# Side-chain requirements for a minibinder against a YjbQ family protein

The site on this YjbQ family protein is built mostly from β-strands, with aliphatic, aromatic and charged side chains close together. A binder must cover the nonpolar groups of such a surface while compensating any polar groups that it removes from water.

The target sequence was: MRVYVEEFQVATRQREEIVVISDRVEEAVRKSGVKNGIALIYVPHATAIVTANENEPRLREDILNKLRALFPRGAGYRHDEIDNNANAHLANIFLGFHLTMPVVEGELRRGTWQEVMLIEMDGPRRRNVVVVVIGE

The starting 74-residue minibinder was: GRTFELNERQMRVFENVLDAFARSGDLAIAFYLIRGLLEGVDYDELEREAEENLSPENAEIMKEYLEVARELNQ

Predicted starting complex, target first:
Amino acid sequence: MRVYVEEFQVATRQREEIVVISDRVEEAVRKSGVKNGIALIYVPHATAIVTANENEPRLREDILNKLRALFPRGAGYRHDEIDNNANAHLANIFLGFHLTMPVVEGELRRGTWQEVMLIEMDGPRRRNVVVVVIGE
Amino acid sequence: GRTFELNERQMRVFENVLDAFARSGDLAIAFYLIRGLLEGVDYDELEREAEENLSPENAEIMKEYLEVARELNQ
């Protein structure tokens, strides 16, 4: 069994934005030399999300608009008494900050339309992404 | 990145923590698993956090895992 660990950074430019990171994750999987196993993709931040879905421009707009509607800024949150980002914390809790994806034949196994995405909810920021690849 | 080749004992410890995560769905287990593999880890502090935030059973599994993670990072 092999364990490979890589960390990389993503610079976000807007308060809310989607950054596709599939190429960086796939590069980490290839560098790991793992043929069959799992990839753990982890964002060590309380105000950003990692998930996987279709990278289509209109859908990205729909995703961000829905997140703003579900987790609106300044909606009377108690946390906003000390920090103006409770909505981003809530989005993180409900949507998640890690993914597990299969590695098969040395490749990240994902659906044809499935891209790994970092969703910024409290930017602009420099965000860390950790990829842990475990397998044979 | 950094690569670790696990011996048989270390592999069993990793399998146990991964199984505990799969059974419980407790995100805190995944969090401590990943943090234990990063550089510059204060393992004594991480072990105390795990004892405070996990069930007694999962804290024991995590303690064994963190001992292995410390070995790997030496």

All structures and binding outcomes described here were computed rather than measured. Each candidate was made from the working design, the best sequence up to that point.

## The helices and the first strand

The first candidate combined M11E in helix 1 with L27P in helix 2. The original residues had no assignable contacts, because the starting design could not be placed reliably on the target. The binder bearing both replacements was predicted to engage the target far more tightly, and it became the working design. E11 lay against target M1 and hydrogen-bonded to its backbone, despite the nearby like charge of target E136, while P27 rested on target H98. Either replacement could have been responsible.

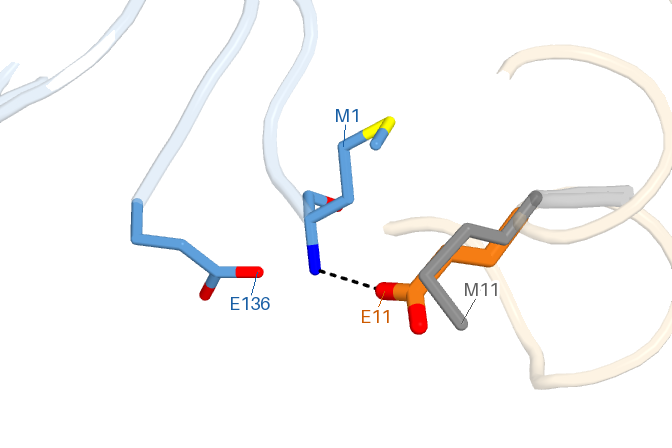
M11E beside target M1 and E136, with the old side chain gray, the new one orange and target residues blue. Only one of the repeated predictions is pictured each time, with dashes for its possible hydrogen bonds; the description keeps to bonds found in a majority of the models.

L37Y replaced a helix 2 leucine that lay against target V5 and V132. It left the predicted hold far looser, with no dependable binding geometry. A rigid ring ending in a hydroxyl probably suited these valines poorly.

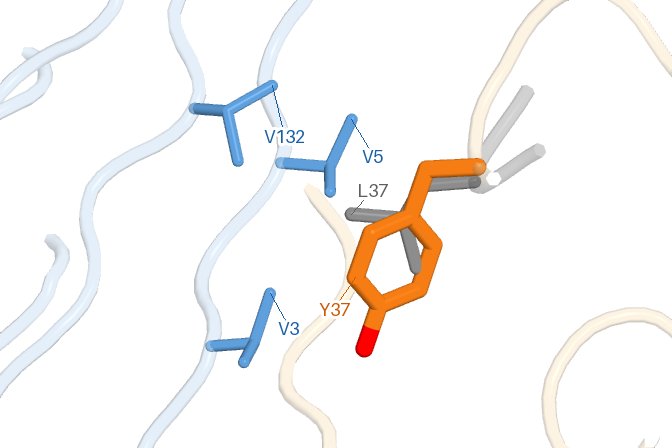
L37Y with target V3, V5 and V132.

F4V and F14M altered two phenylalanines touching target V3; F4, in strand 1, also paired with its backbone. Per the model, the pair severely impaired recognition, and the binder could no longer be placed with confidence. Reduced cover over target V3 was a plausible cause, although neither replacement was tested alone.

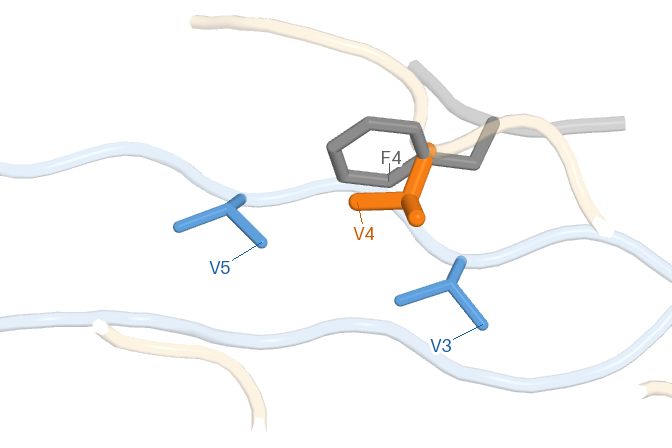
F4V with target V3 and V5.

## Around target Y42, F97 and H98

F31K changed a helix 2 residue resting on target Y42 and F97. This variant was computed to bind better and was carried forward. K31 kept both partners, and binder A30 gained contact with target H98. Lysine may have laid its methylene groups along the rings while keeping its charge in water.

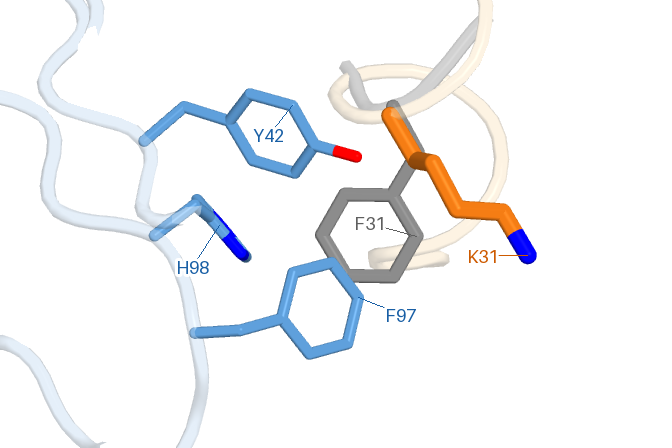
F31K with target Y42, F97 and H98.

K31Y then replaced that lysine, together with L38K at a loop residue touching target V130. The prediction was a large regression from the working design. Y31 still met target Y42 and F97, whereas K38 left target V130 and only grazed E7 and P44. The lost nonpolar contact may have mattered, but the tyrosine could also have contributed.

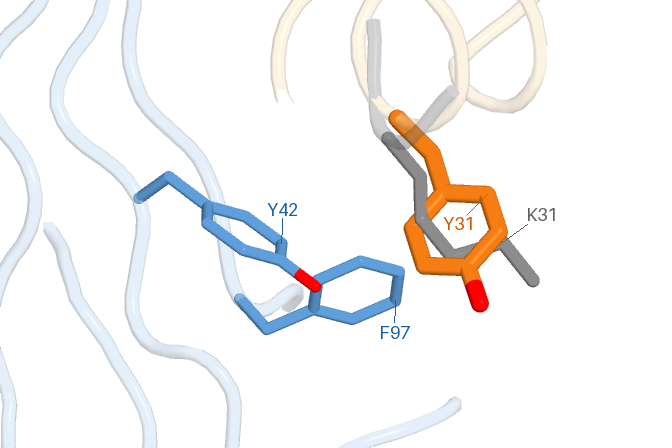
K31Y with target Y42 and F97.

F14Y and A30G altered residues touching target V3 and H98, respectively. Together they were expected to weaken binding greatly. Y14 stayed on target V3, but G30 made no lasting contact. Glycine may have cost both packing and helix stability, though its effect could not be separated from that of the new hydroxyl.

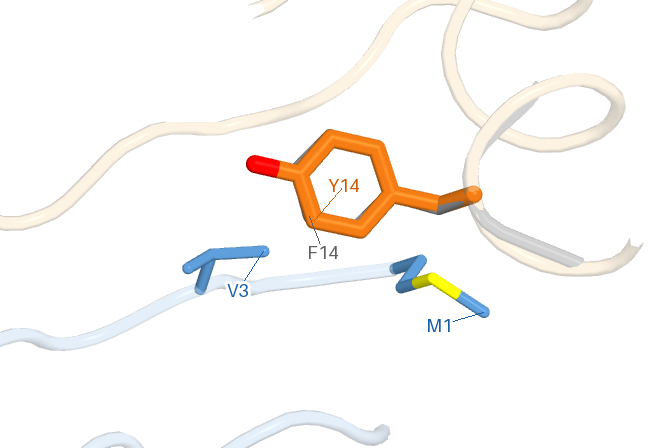
F14Y with target M1 and V3.

R35E reversed the charge of a helix 2 residue lying against target Y42. The resulting binder was predicted to engage the target more tightly and became the working design. E35 preserved the packing and added a hydrogen bond to that tyrosine. This probably explained the gain, since a carboxylate is a good acceptor for a phenolic hydroxyl.

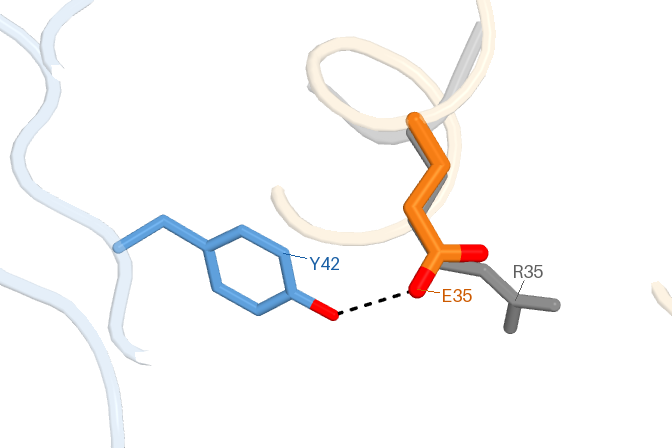
R35E with target Y42.

## Along the target's strands

L37W returned to the leucine on target V5 and V132. It left the modelled hold far looser. W37 touched target V3 and V5 but not V132. Binder F14 gained target M1 and I134, while binder E15, L18 and F21 lost target M1, I134 and H98, respectively. The indole seemed to have shifted helix 1; like tyrosine, it was probably too bulky here.

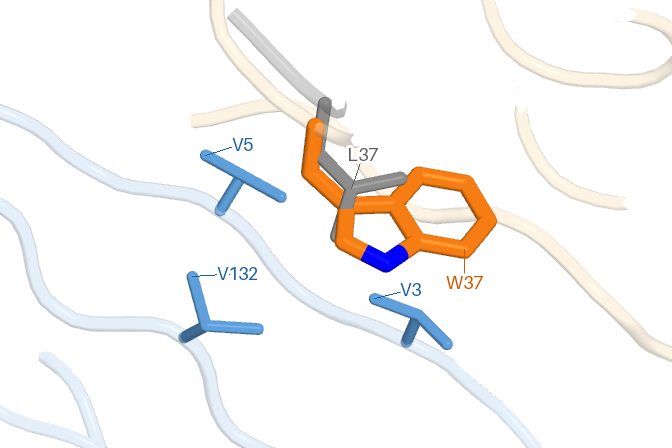
L37W with target V3, V5 and V132.

G1V added a side chain to the binder's first residue, which had only brushed target Y4, V5 and E6. According to the model, it probably impaired recognition. The valine packed against target Y4 and E6, so the contacts did not explain the decline.

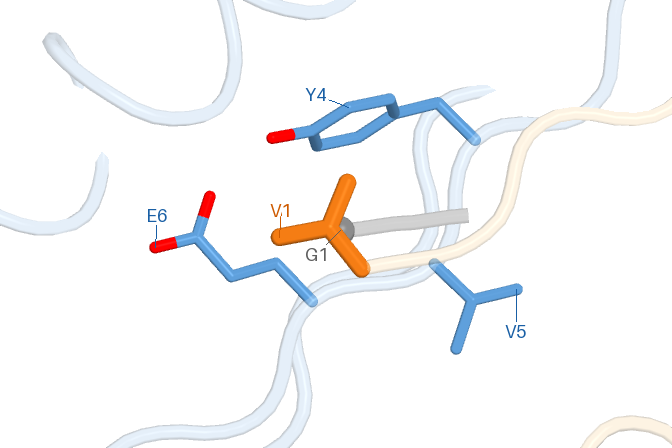
G1V with target Y4, V5 and E6.

T3L changed a strand residue touching target R2, and L38Y the leucine on target V130. This variant was predicted to bind worse. L3 reached target Y4 as well as R2, and Y38 retained target V130, but binder E35 no longer packed on target Y42. That loss may have outweighed the added contact.

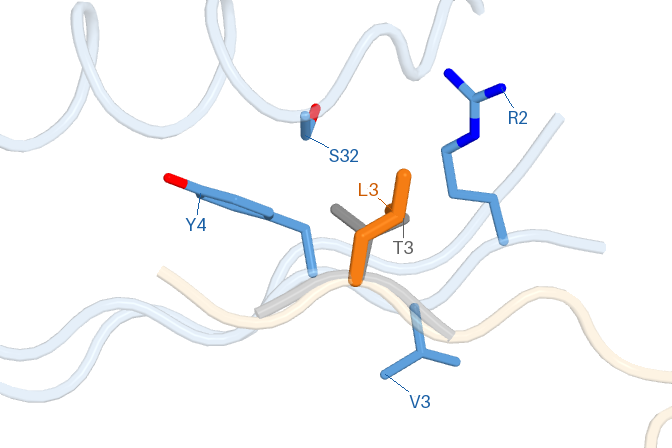
T3L with target R2, V3, Y4 and S32.

F14L, F21M and I34A reduced three side chains at once. F14 had touched target V3, F21 target H98, and I34 target L40, Y42, V130 and V132. The candidate was a predicted improvement on the working design, and all three replacements were retained. L14 now met target M1 and I134, M21 only skimmed target I38 and T100, and A34 kept target Y42. Binder A30 gained target L40, while binder L6 lost its packing on target M1. Smaller residues may have let the helices settle differently, but none could be credited individually.

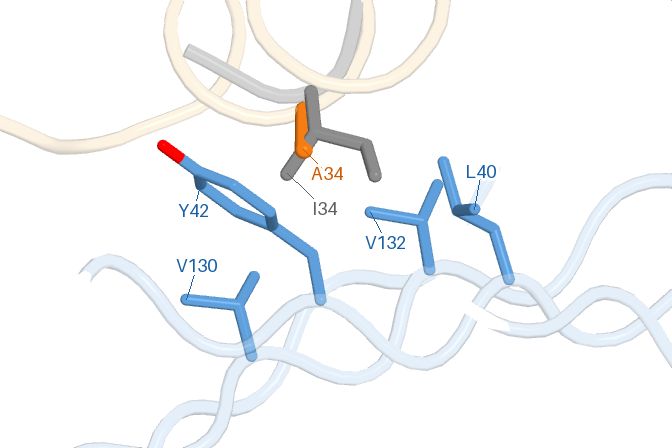
I34A with target L40, Y42, V130 and V132.

## Helix 1 and the target's termini

L14I substituted an isomer for the leucine on target M1 and I134. It was expected to leave binding about as it was, and was not adopted. I14 kept only target M1; binder L6 regained packing there, and binder G1 lost a backbone hydrogen bond to target Y4. These changes may have offset one another.

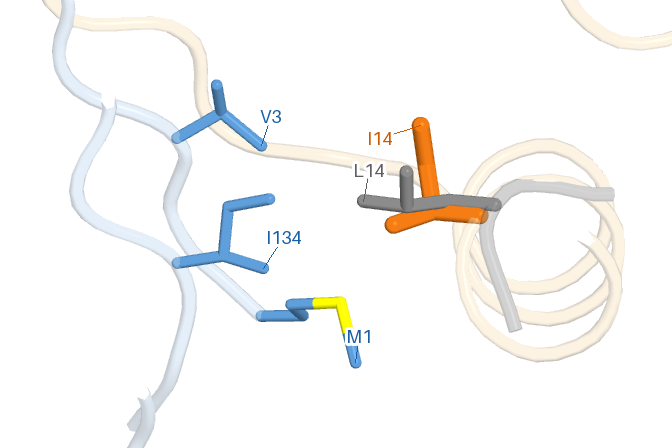
L14I with target M1, V3 and I134.

E11K replaced the glutamate that hydrogen-bonded to target M1 near target E136. This binder was predicted to engage the target about as tightly as the working design, which kept E11. K11 still lay against target M1 but exchanged the hydrogen bond for a salt bridge to target E136, apparently an even trade.

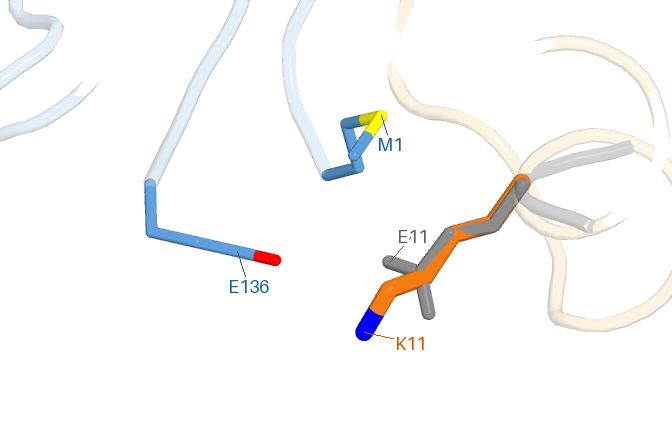
E11K with target M1 and E136.

## The strand pairing and the helical contacts

R2K changed the binder arginine that packed on target V5 and paired with its backbone, while K31Y changed the lysine on target Y42 and F97. The pair left the computed hold far looser. K2 kept the backbone bond but lost the packing, and Y31 kept both aromatic partners. Both candidates containing K31Y had thus fared badly, which cast suspicion on tyrosine without isolating it.

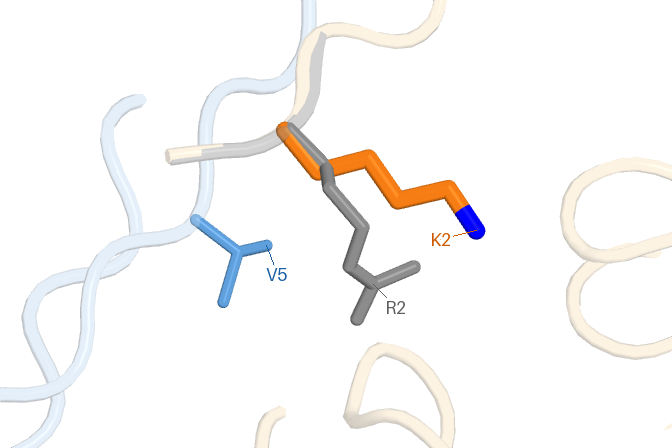
R2K with target V5.

R2K was next combined with G1R and L33V. Binder R2 had contacted target V5, G1 had made a backbone hydrogen bond to target Y4, and L33 had touched target L40. Per the model, the combination probably impaired recognition. K2 again kept only the backbone bond, and V33 stayed on target L40. R1 lay against target E6 but close to the target's own K31, so repulsion may have compounded the lost contacts.

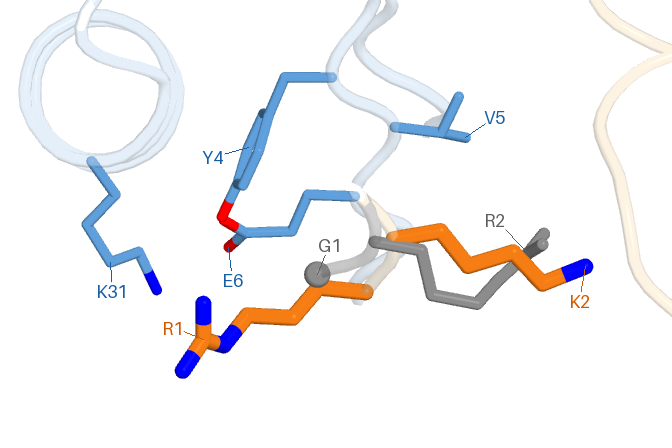
G1R and R2K with target Y4, V5, E6 and K31.

L6H, L37S and L38Y replaced three leucines. L6 had paired with the backbone of target M1 and touched V3, L37 had covered target V5 and V132, and L38 target V130. The variant was predicted to bind far worse, and no reliable complex emerged. Polar groups facing these valines were a likely cause.

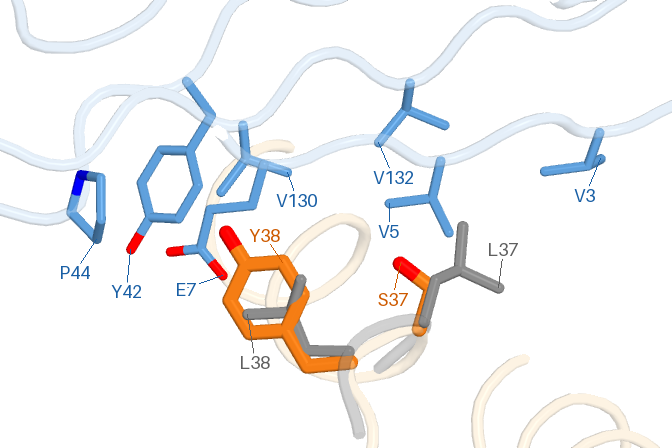
L37S and L38Y, laid onto the earlier design's pose, with target V3, V5, E7, Y42, P44, V130 and V132.

E15D shortened a helix 1 residue resting on target M1. The prediction showed essentially no change from the working design, which kept E15. D15 scarcely reached the methionine, suggesting that this contact contributed little.

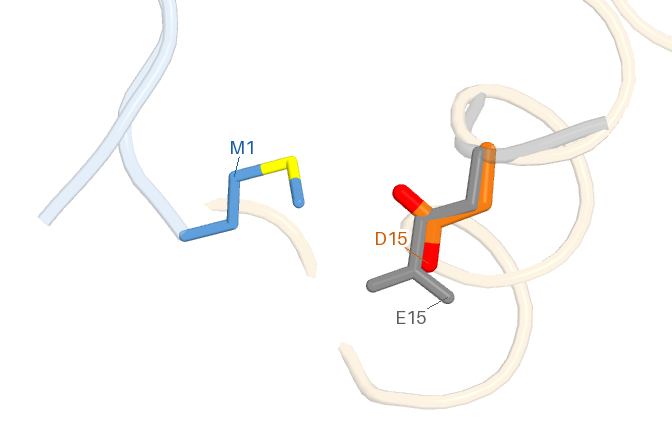
E15D with target M1.

## The interface as a whole

The best design carried M11E, F14L, F21M, L27P, F31K, I34A and R35E. It had a confidently modelled interface and was predicted to bind far better than the start.

Its sequence was: GRTFELNERQERVLENVLDAMARSGDPAIAKYLAEGLLEGVDYDELEREAEENLSPENAEIMKEYLEVARELNQ

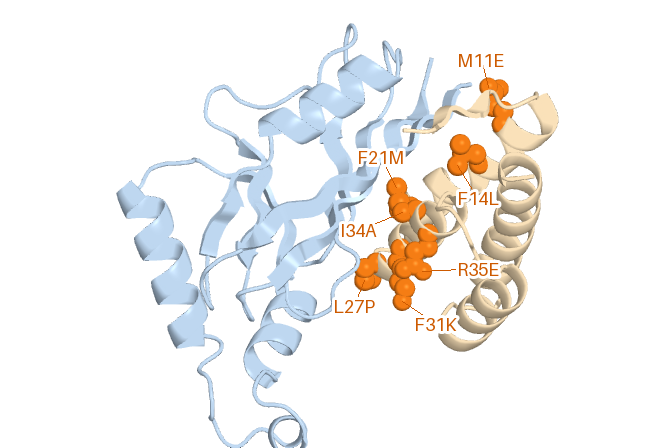
The final complex, with the target pale blue, the binder pale orange and side chains that differ from the start as orange spheres.

The predictions favored a binder whose R2, F4 and L6 paired with the backbone of target V5, V3 and M1, with nonpolar cover over the target's valines. The clearest requirement was a medium-sized aliphatic residue at binder position 37, where both aromatic replacements fared far worse than leucine. Support for F4, L6, L38 and arginine at position 2 came only from combined replacements.

Around target Y42, F97 and H98, the predictions favored lysine at binder position 31 and a hydrogen-bond acceptor, glutamate, at 35. Proline at 27 and alanine at 30 and 34 accompanied them, although none was tested alone. Near target M1 there was more latitude, with the binder accepting glutamate or lysine at 11, leucine or isoleucine at 14, and either acid at 15.

The predictions argued against large rings at binder position 37, against valine in place of G1 and, less directly, against tyrosine at 31, glycine at 30 and polar groups over the target's valines. They favored side chains that fitted this surface over those that simply added bulk.